Target, a bacterial DUF5615 domain-containing protein: MPIPVKIDEDLSEEVAAIFAEAGYAVATVRSQGWSGLLDDELWTRVQAEGRWLVTADKAFGDVRQYVPGSHAGIVLIRADHESRRTYRDLARTAVQSFRLEDYPGCLIVITPRGIRVRDWC

Starting design, a 94-residue minibinder: MSELEEERERLKKVAEKALNALKKGEKVSEEDLRELIRALKDYIERAKKDENYDKESIEYLEESLEFFEEEMEGGSATILEIAFQLVLILFILQ

Predicted structure:
């Protein structure tokens, strides 16, 4: 069963396509009509669907609020420049570097400087 | 071919060799890490002389160089962290 993933509205359709091409079951906030939701409401809906969240919103990096092991997982992409090429390149690097199946419940932070994993063990 | 293209191919080969080692469950050898660092330095210096070279790509490569220099000095980077940097380099070089 492919890992279900929700792509946040702050990431482009190119990012969604990259995760879909990598074999994940992708849905987007935008295609479901969830644009403009506050973080709490978005989070509630993503958890109800049992999906990983892929987002550029640094608020989801707060491990005290979004505790590793309590959710399916979060991929947080942070870039110094708000460039579609930057987010695309980081997303492509990510799906070629690891599989979400190997990091259940983790926070994975991806930046131009590298990758950090916060697990629940 | 141009010096930049020659250095691109050298860096690509060294990064691919390192990534292949990780895919086999091996560590990147100290020798290969040194070659990677030198190839990165040479490529970055040549790319900086090209006014049309993408500045964001140079920033990524400089961050990667710093990462690998720290790893050479006794770093504790995980296999995932190293693989991510290698894949990023290879994407920039495409």

The site on the target combined a helical face (Arg85 to Ser97), neighbouring strands (including Ile110, Ile115 and Val117) and loops carrying His81, Phe98, Tyr103, Pro112 and Arg113. It offered both hydrophobic surface and charged or polar side chains. All structures and effects described here were computed, and none was measured by experiment.

Each variant was compared with the parent sequence, the best design up to that point. The first parent was the starting design, which could not be placed on the target with confidence.

## Variant 1: F84Q

Glutamine replaced Phe84 in binder helix 4, whose contacts were undefined. The predicted strength of binding shrank. No reliable pose emerged, so lost hydrophobic surface was only a possible cause.

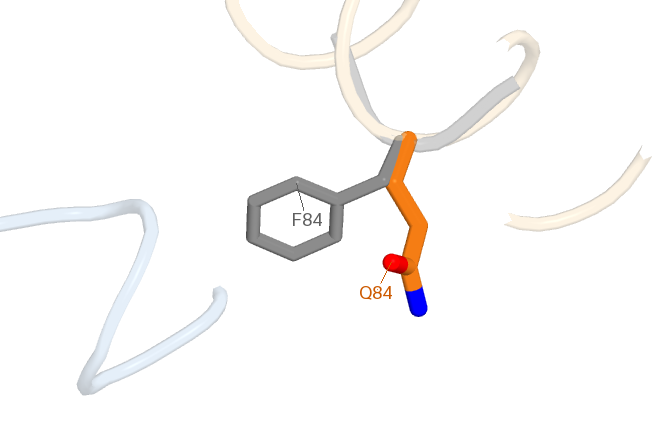
F84Q, with the old binder laid onto the new pose: the old side chain is gray and the new one orange, while target residues, otherwise blue, are too distant to be drawn. Only one of the repeated predictions is pictured each time, with dashes for its possible hydrogen bonds; the text goes by what most predictions agree on, which may be fewer bonds.

## Variant 2: L80F

Binder Leu80, also in helix 4 and without known partners, became the larger, aromatic phenylalanine. The variant was predicted to be affinity-lowering. Its placement remained uncertain, leaving no contacts to explain the result.

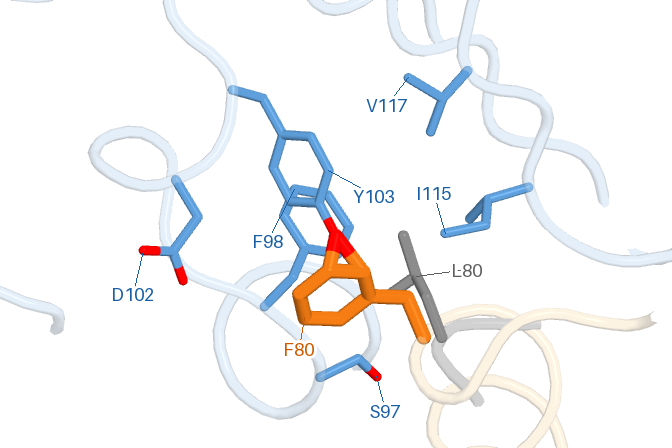
L80F, with target residues including Phe98, Tyr103 and Ile115.

## Variant 3: F84M

Binder Phe84 was changed to methionine, which is hydrophobic but flexible. The modelled interaction with the target was weakened. There was no dependable pose, although the result suggested that hydrophobicity alone did not substitute for the ring.

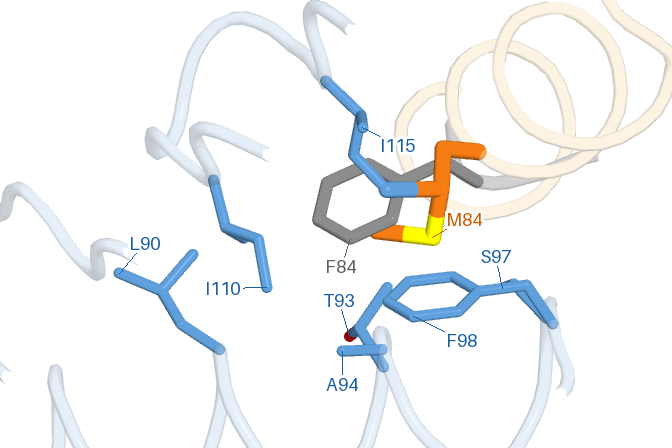
F84M, with target residues including Leu90, Ala94 and Ile110.

## Variant 4: F84W

Tryptophan put a larger ring system in place of binder Phe84. According to the prediction, this variant bound worse than the parent sequence. Excess bulk was a plausible reason, but the geometry was too uncertain to confirm it.

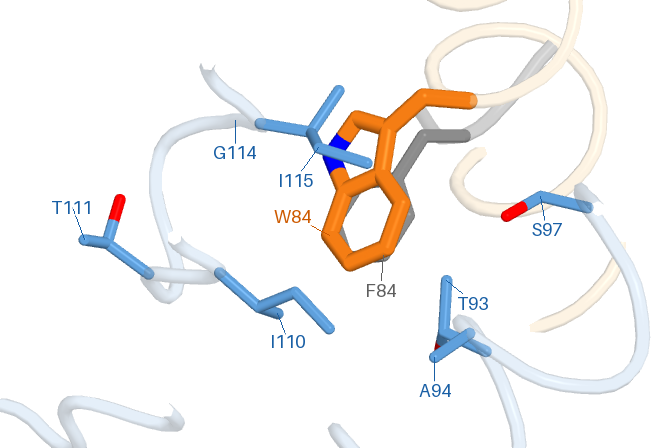
F84W, with target residues including Thr93, Ile110 and Ile115.

## Variant 5: E59L/L80Y

Binder Glu59 in helix 3 became leucine and Leu80 became tyrosine; neither had established contacts. Computed binding strength fell. The complex stayed unresolved, and the effects of removing a charge and adding a ring could not be separated.

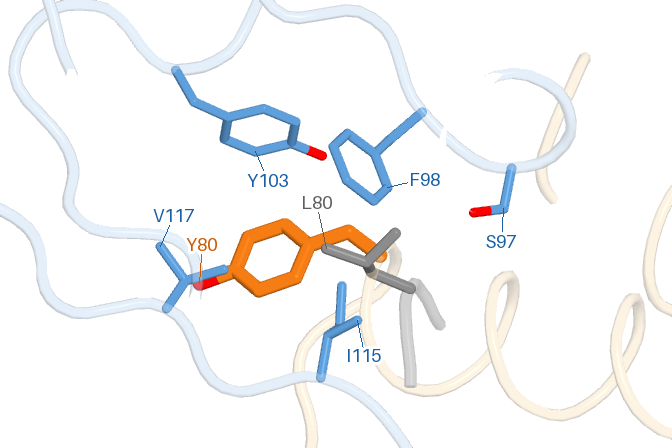
The L80Y change, with target residues including Phe98, Tyr103 and Val117.

## Variant 6: L80Y

The tyrosine change at binder Leu80 was then made alone. The prediction classed it as affinity-lowering. No trustworthy pose resulted, but together with L80F it suggested that aromatic rings suited this position poorly.

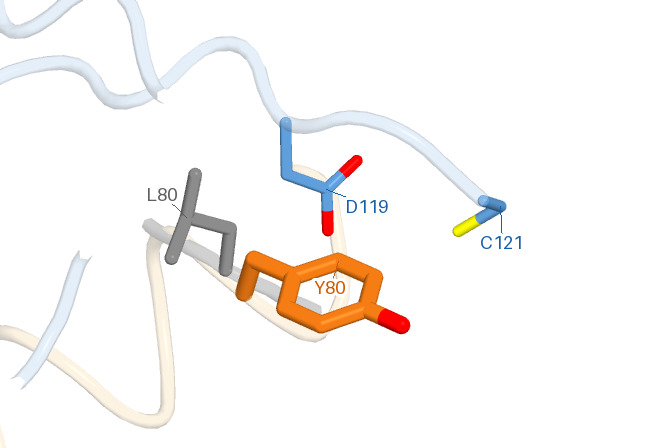
L80Y, with the old binder laid onto the new pose, and target Asp119 and Cys121.

## Variant 7: Y60F

This change removed the hydroxyl from Tyr60 in binder helix 3, whose partners were undefined. The interaction was predicted to weaken. The binder again lacked a reliable placement, and the cause remained unclear.

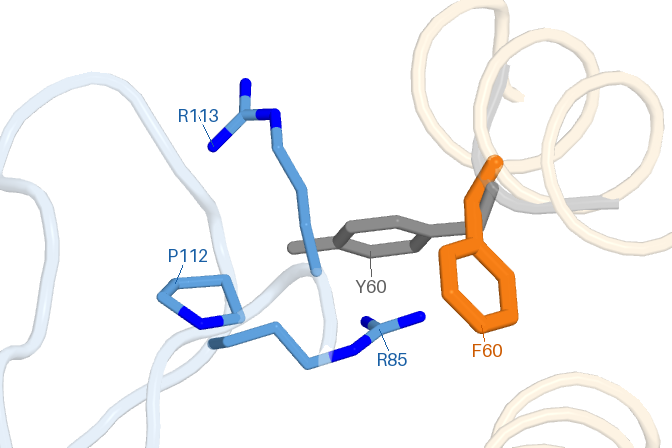
Y60F, with the old binder laid onto the new pose, and target Arg85, Pro112 and Arg113.

## Variant 8: V87P

Proline replaced Val87, a residue of binder helix 4 with no assigned contacts. The variant was expected to bind worse than the parent sequence. Its pose was uncertain, but proline lacks a backbone amide hydrogen and may have disrupted the helix.

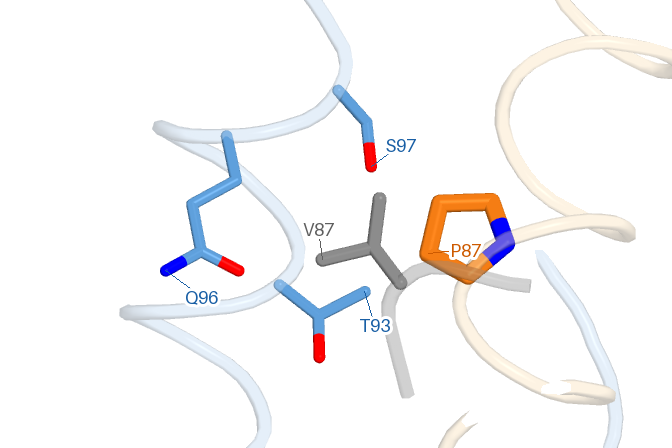
V87P, with target Thr93, Gln96 and Ser97.

## Variant 9: V87N

Binder Val87 was next changed to the small, polar asparagine. The predicted strength of binding grew. The binder now adopted a confident pose, with Asn87 hydrogen-bonded to target Ser97. A polar side chain probably suited this polar part of the target helix better than valine did. V87N was carried forward.

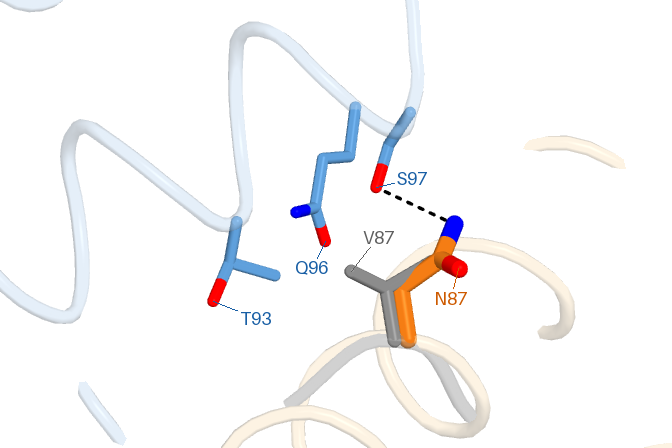
V87N, with target Thr93, Gln96 and Ser97.

## Variant 10: E81A

Glu81 in binder helix 4, which rested against target Ile115, was shortened to alanine. The change was predicted to be affinity-preserving and was not kept. Ala81 only grazed Ile115, while binder Glu56 gained contact with target Arg85 and binder Tyr60 a hydrogen bond to target Asp89. The glutamate therefore appeared dispensable.

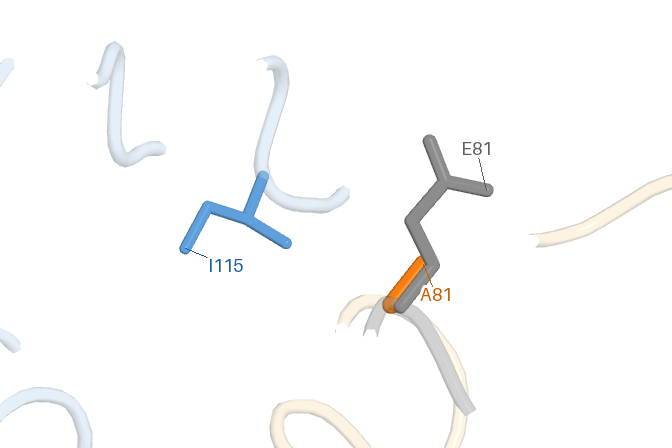
E81A, with target Ile115.

## Variant 11: L80I/Q85M

Binder Leu80, which lay against target Phe98, Tyr103 and Ile115, became isoleucine. Gln85 in the same helix, which skimmed target Pro112, Arg113 and Gly114, became methionine. The modelled interaction was preserved, and the parent sequence stood. Ile80 kept the leucine's partners and added target Val117, whereas Met85 only brushed Arg113. The hydrophobic patch seemed to accept either aliphatic isomer.

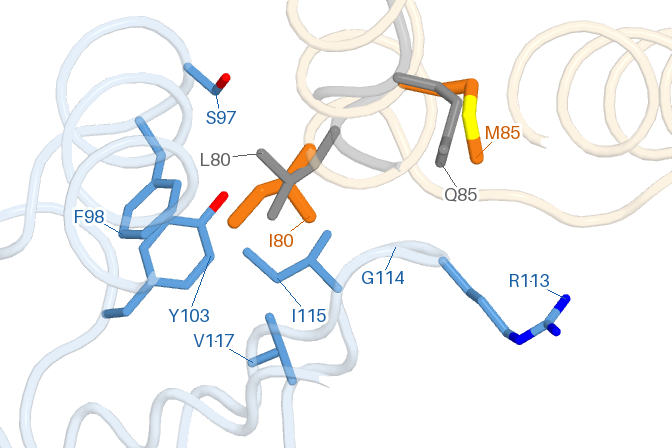
L80I/Q85M, with target residues including Phe98, Arg113, Ile115 and Val117.

## Variant 12: N87R

Arginine replaced binder Asn87, the hydrogen-bond partner of target Ser97. According to the prediction, the variant bound about as well as the parent sequence, which was retained. Arg87 lay along target Gln96 and Ser97 without that bond, suggesting that another polar residue could compensate through packing.

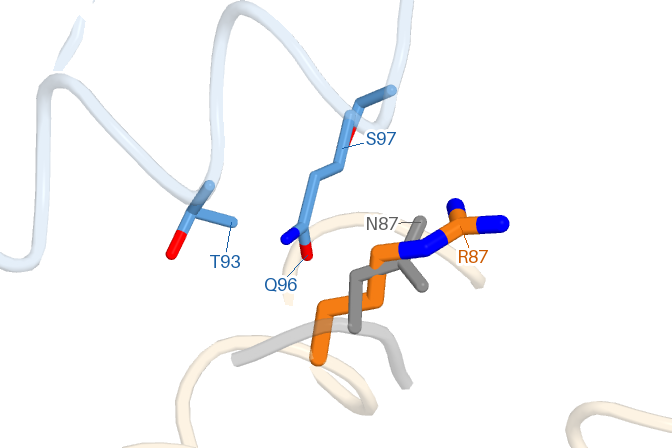
N87R, with target Thr93, Gln96 and Ser97.

## Variant 13: L80V

Binder Leu80, in contact with target Phe98, Tyr103 and Ile115, was trimmed to valine. Computed binding strength persisted, and leucine was retained. Val80 still reached Phe98 and Ile115 but lost Tyr103, a contact that apparently mattered little.

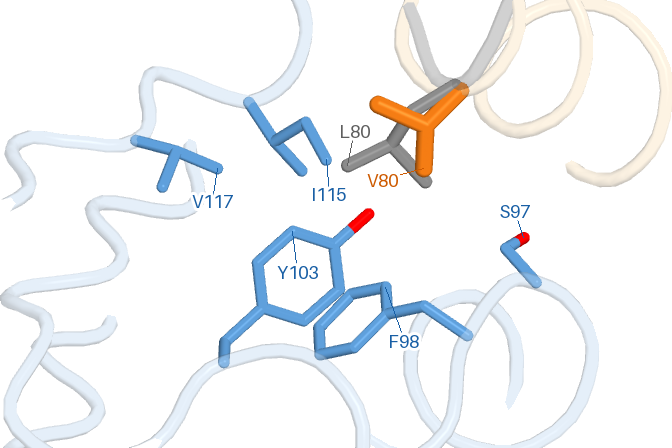
L80V, with target residues including Phe98, Tyr103 and Ile115.

## Variant 14: Y60L

Leucine replaced binder Tyr60, which hydrogen-bonded to target Thr86 and pressed against Thr86, Asp89 and Pro112. The variant was predicted to be strongly affinity-enhancing and became the parent sequence.

Leu60 touched only target Pro112. Binder Glu56 gained packing and a backbone hydrogen bond with target Ser83, though it also approached the like charge of target Glu82, and binder Glu63 lost an unfavourable approach to target Asp80. A smaller, non-aromatic residue may have let helix 3 settle better, consistent with the earlier Y60F result. The contacts did not fully explain the size of the gain.

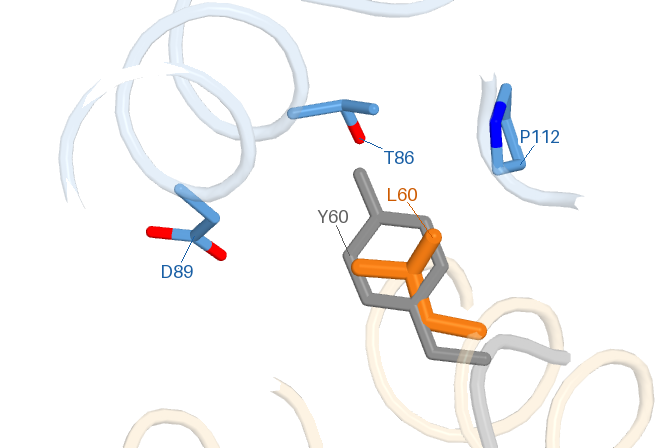
Y60L, with target Thr86, Asp89 and Pro112.

## Variant 15: Q85A/L88T

In binder helix 4, alanine replaced Gln85, which lightly touched target Pro112 to Gly114, and threonine replaced Leu88, which leaned on target Thr93. The modelled interaction was greatly weakened. Ala85 had no stable partner, Thr88 hydrogen-bonded to target Arg85, and binder Glu56 lost its hydrogen bonds to target Ser83 and Thr86. Threonine's smaller hydrophobic surface and lower helix propensity may have contributed, but neither change was tested alone.

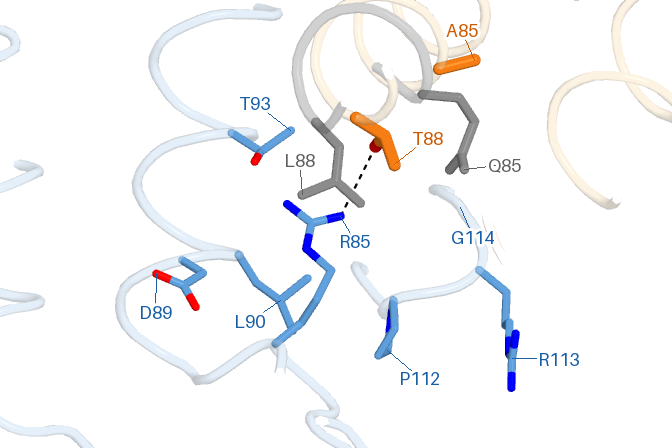
Q85A/L88T, with target residues including Arg85, Thr93 and Pro112.

## Variant 16: E81Q/L88Y

Binder Glu81, against target Ile115, became glutamine, and binder Leu88, against target Thr93, became tyrosine. The variant was predicted to bind better than the parent sequence, and both changes were carried forward.

Gln81 kept its packing and added a hydrogen bond to the Ile115 backbone, while Tyr88 spread across target Asp89, Leu90, Thr93 and Pro112. Binder Ser57 and Glu59 gained hydrogen bonds to target Arg85 and His81, respectively, although binder Asp54 lost its salt bridge to Arg85. The ring plausibly filled space between the target's helix and loop, but the gain could be assigned only to the pair.

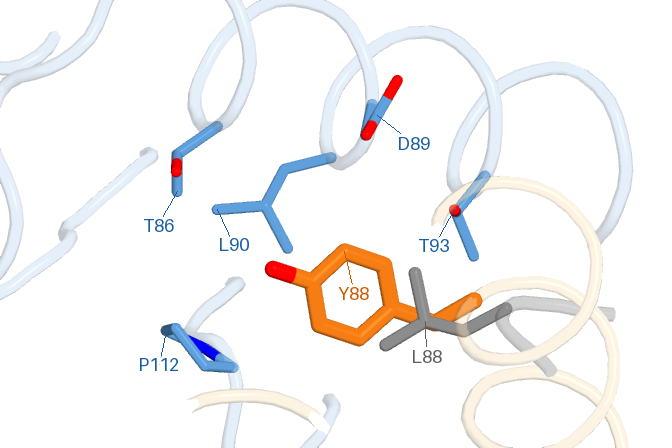
The L88Y change, with target residues including Asp89, Leu90, Thr93 and Pro112.

## Variant 17: F84A/I92L

Alanine replaced binder Phe84, now surrounded by target Leu90, Thr93, Ala94, Ser97, Ile110, Gly114 and Ile115. Further along helix 4, leucine replaced Ile92, whose backbone hydrogen-bonded to target Arg85. The predicted strength of binding shrank sharply, and the binder could no longer be placed reliably. Emptying a largely hydrophobic pocket seemed a likelier cause than the conservative change at position 92, although the two were not separated.

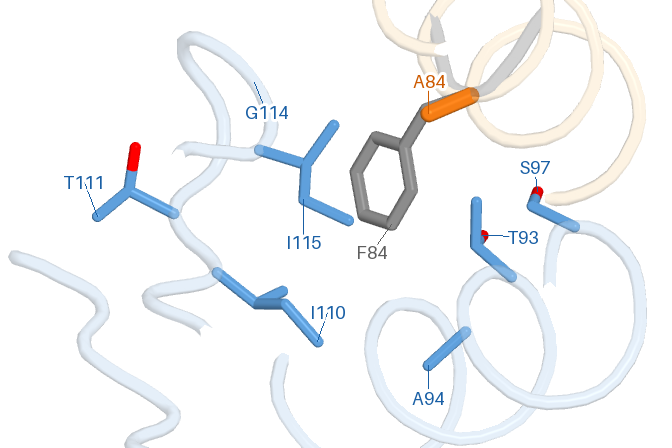
The F84A change, with the variant laid onto the earlier design's pose, and target residues including Ala94, Ile110 and Ile115.

## Variant 18: E66L/L80E

Glu66 in binder helix 3, salt-bridged to target Arg113, became leucine. Binder Leu80, against target Ser97, Phe98 and Ile115, became glutamate. The prediction marked the variant as strongly affinity-lowering and gave no dependable pose. Removing a charge pair or placing a carboxylate on a hydrophobic patch could each have been responsible.

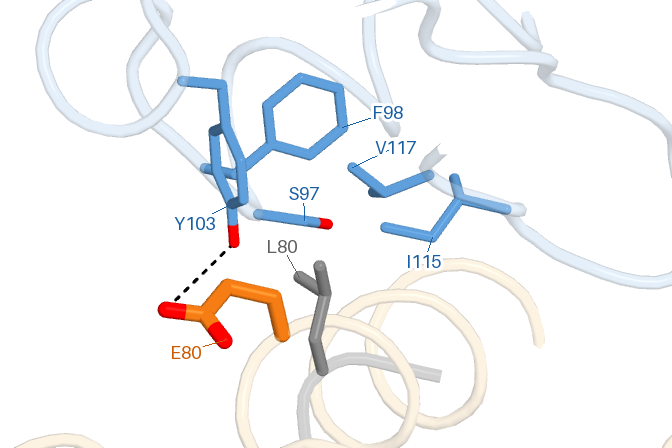
The L80E change, with target residues including Ser97, Phe98 and Ile115.

## Variant 19: L80P/Y88Q

Proline replaced binder Leu80, beside target Ser97, Phe98 and Ile115, and glutamine replaced binder Tyr88, which covered target Asp89, Leu90, Thr93 and Pro112. The computed interaction was greatly weakened. Pro80 contacted target Phe98 and Tyr103, while Gln88 exchanged the ring's packing for hydrogen bonds to target Arg85 and the Pro112 backbone. Contacts around binder helix 3 also shifted. Helix distortion, lost packing or both probably outweighed the new bonds.

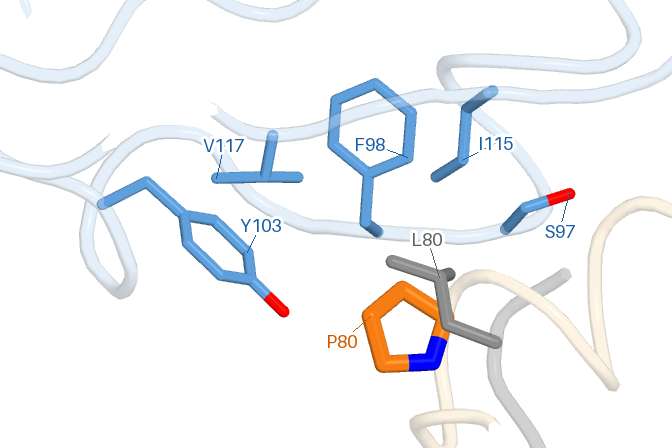
The L80P change, with target residues including Phe98, Tyr103 and Ile115.

## The best design and the target's preferences

The best design was variant 16, carrying Y60L/E81Q/V87N/L88Y: MSELEEERERLKKVAEKALNALKKGEKVSEEDLRELIRALKDYIERAKKDENYDKESIELLEESLEFFEEEMEGGSATILQIAFQLNYILFILQ

It had a confidently modelled interface and was predicted to bind far better than the starting design.

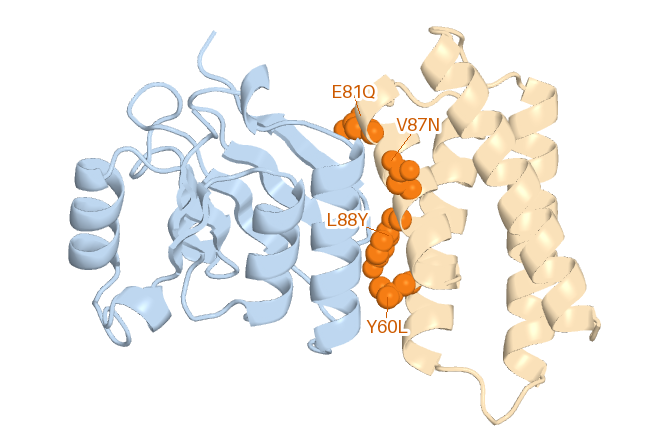
The final complex, with the target pale blue, the binder pale orange and the side chains changed by Y60L/E81Q/V87N/L88Y as orange spheres.

The predictions favoured a hydrophobic face on binder helix 4, centred on Phe84 between the target's helix and strands. Smaller, larger and polar replacements there all fared worse. Position 80 accepted leucine, isoleucine or valine against target Phe98 and Ile115. Position 88 did best as a broadly packed tyrosine, introduced together with Gln81.

Around this core, the models favoured a polar residue, asparagine or arginine, at binder position 87 beside target Ser97, and leucine over tyrosine at position 60 beside target Pro112. In the best design, binder Gln81 and Gln85 hydrogen-bonded to the target backbone, binder Phe91 lay along the target helix, and binder Glu66 and Glu70 paired with target Arg113, although their individual contributions were not established.

The predictions argued against aromatic residues at binder position 80 and proline within helix 4. On the less certain evidence of paired changes, they also disfavoured a negative charge at position 80 and smaller polar residues at position 88, even when these formed new hydrogen bonds.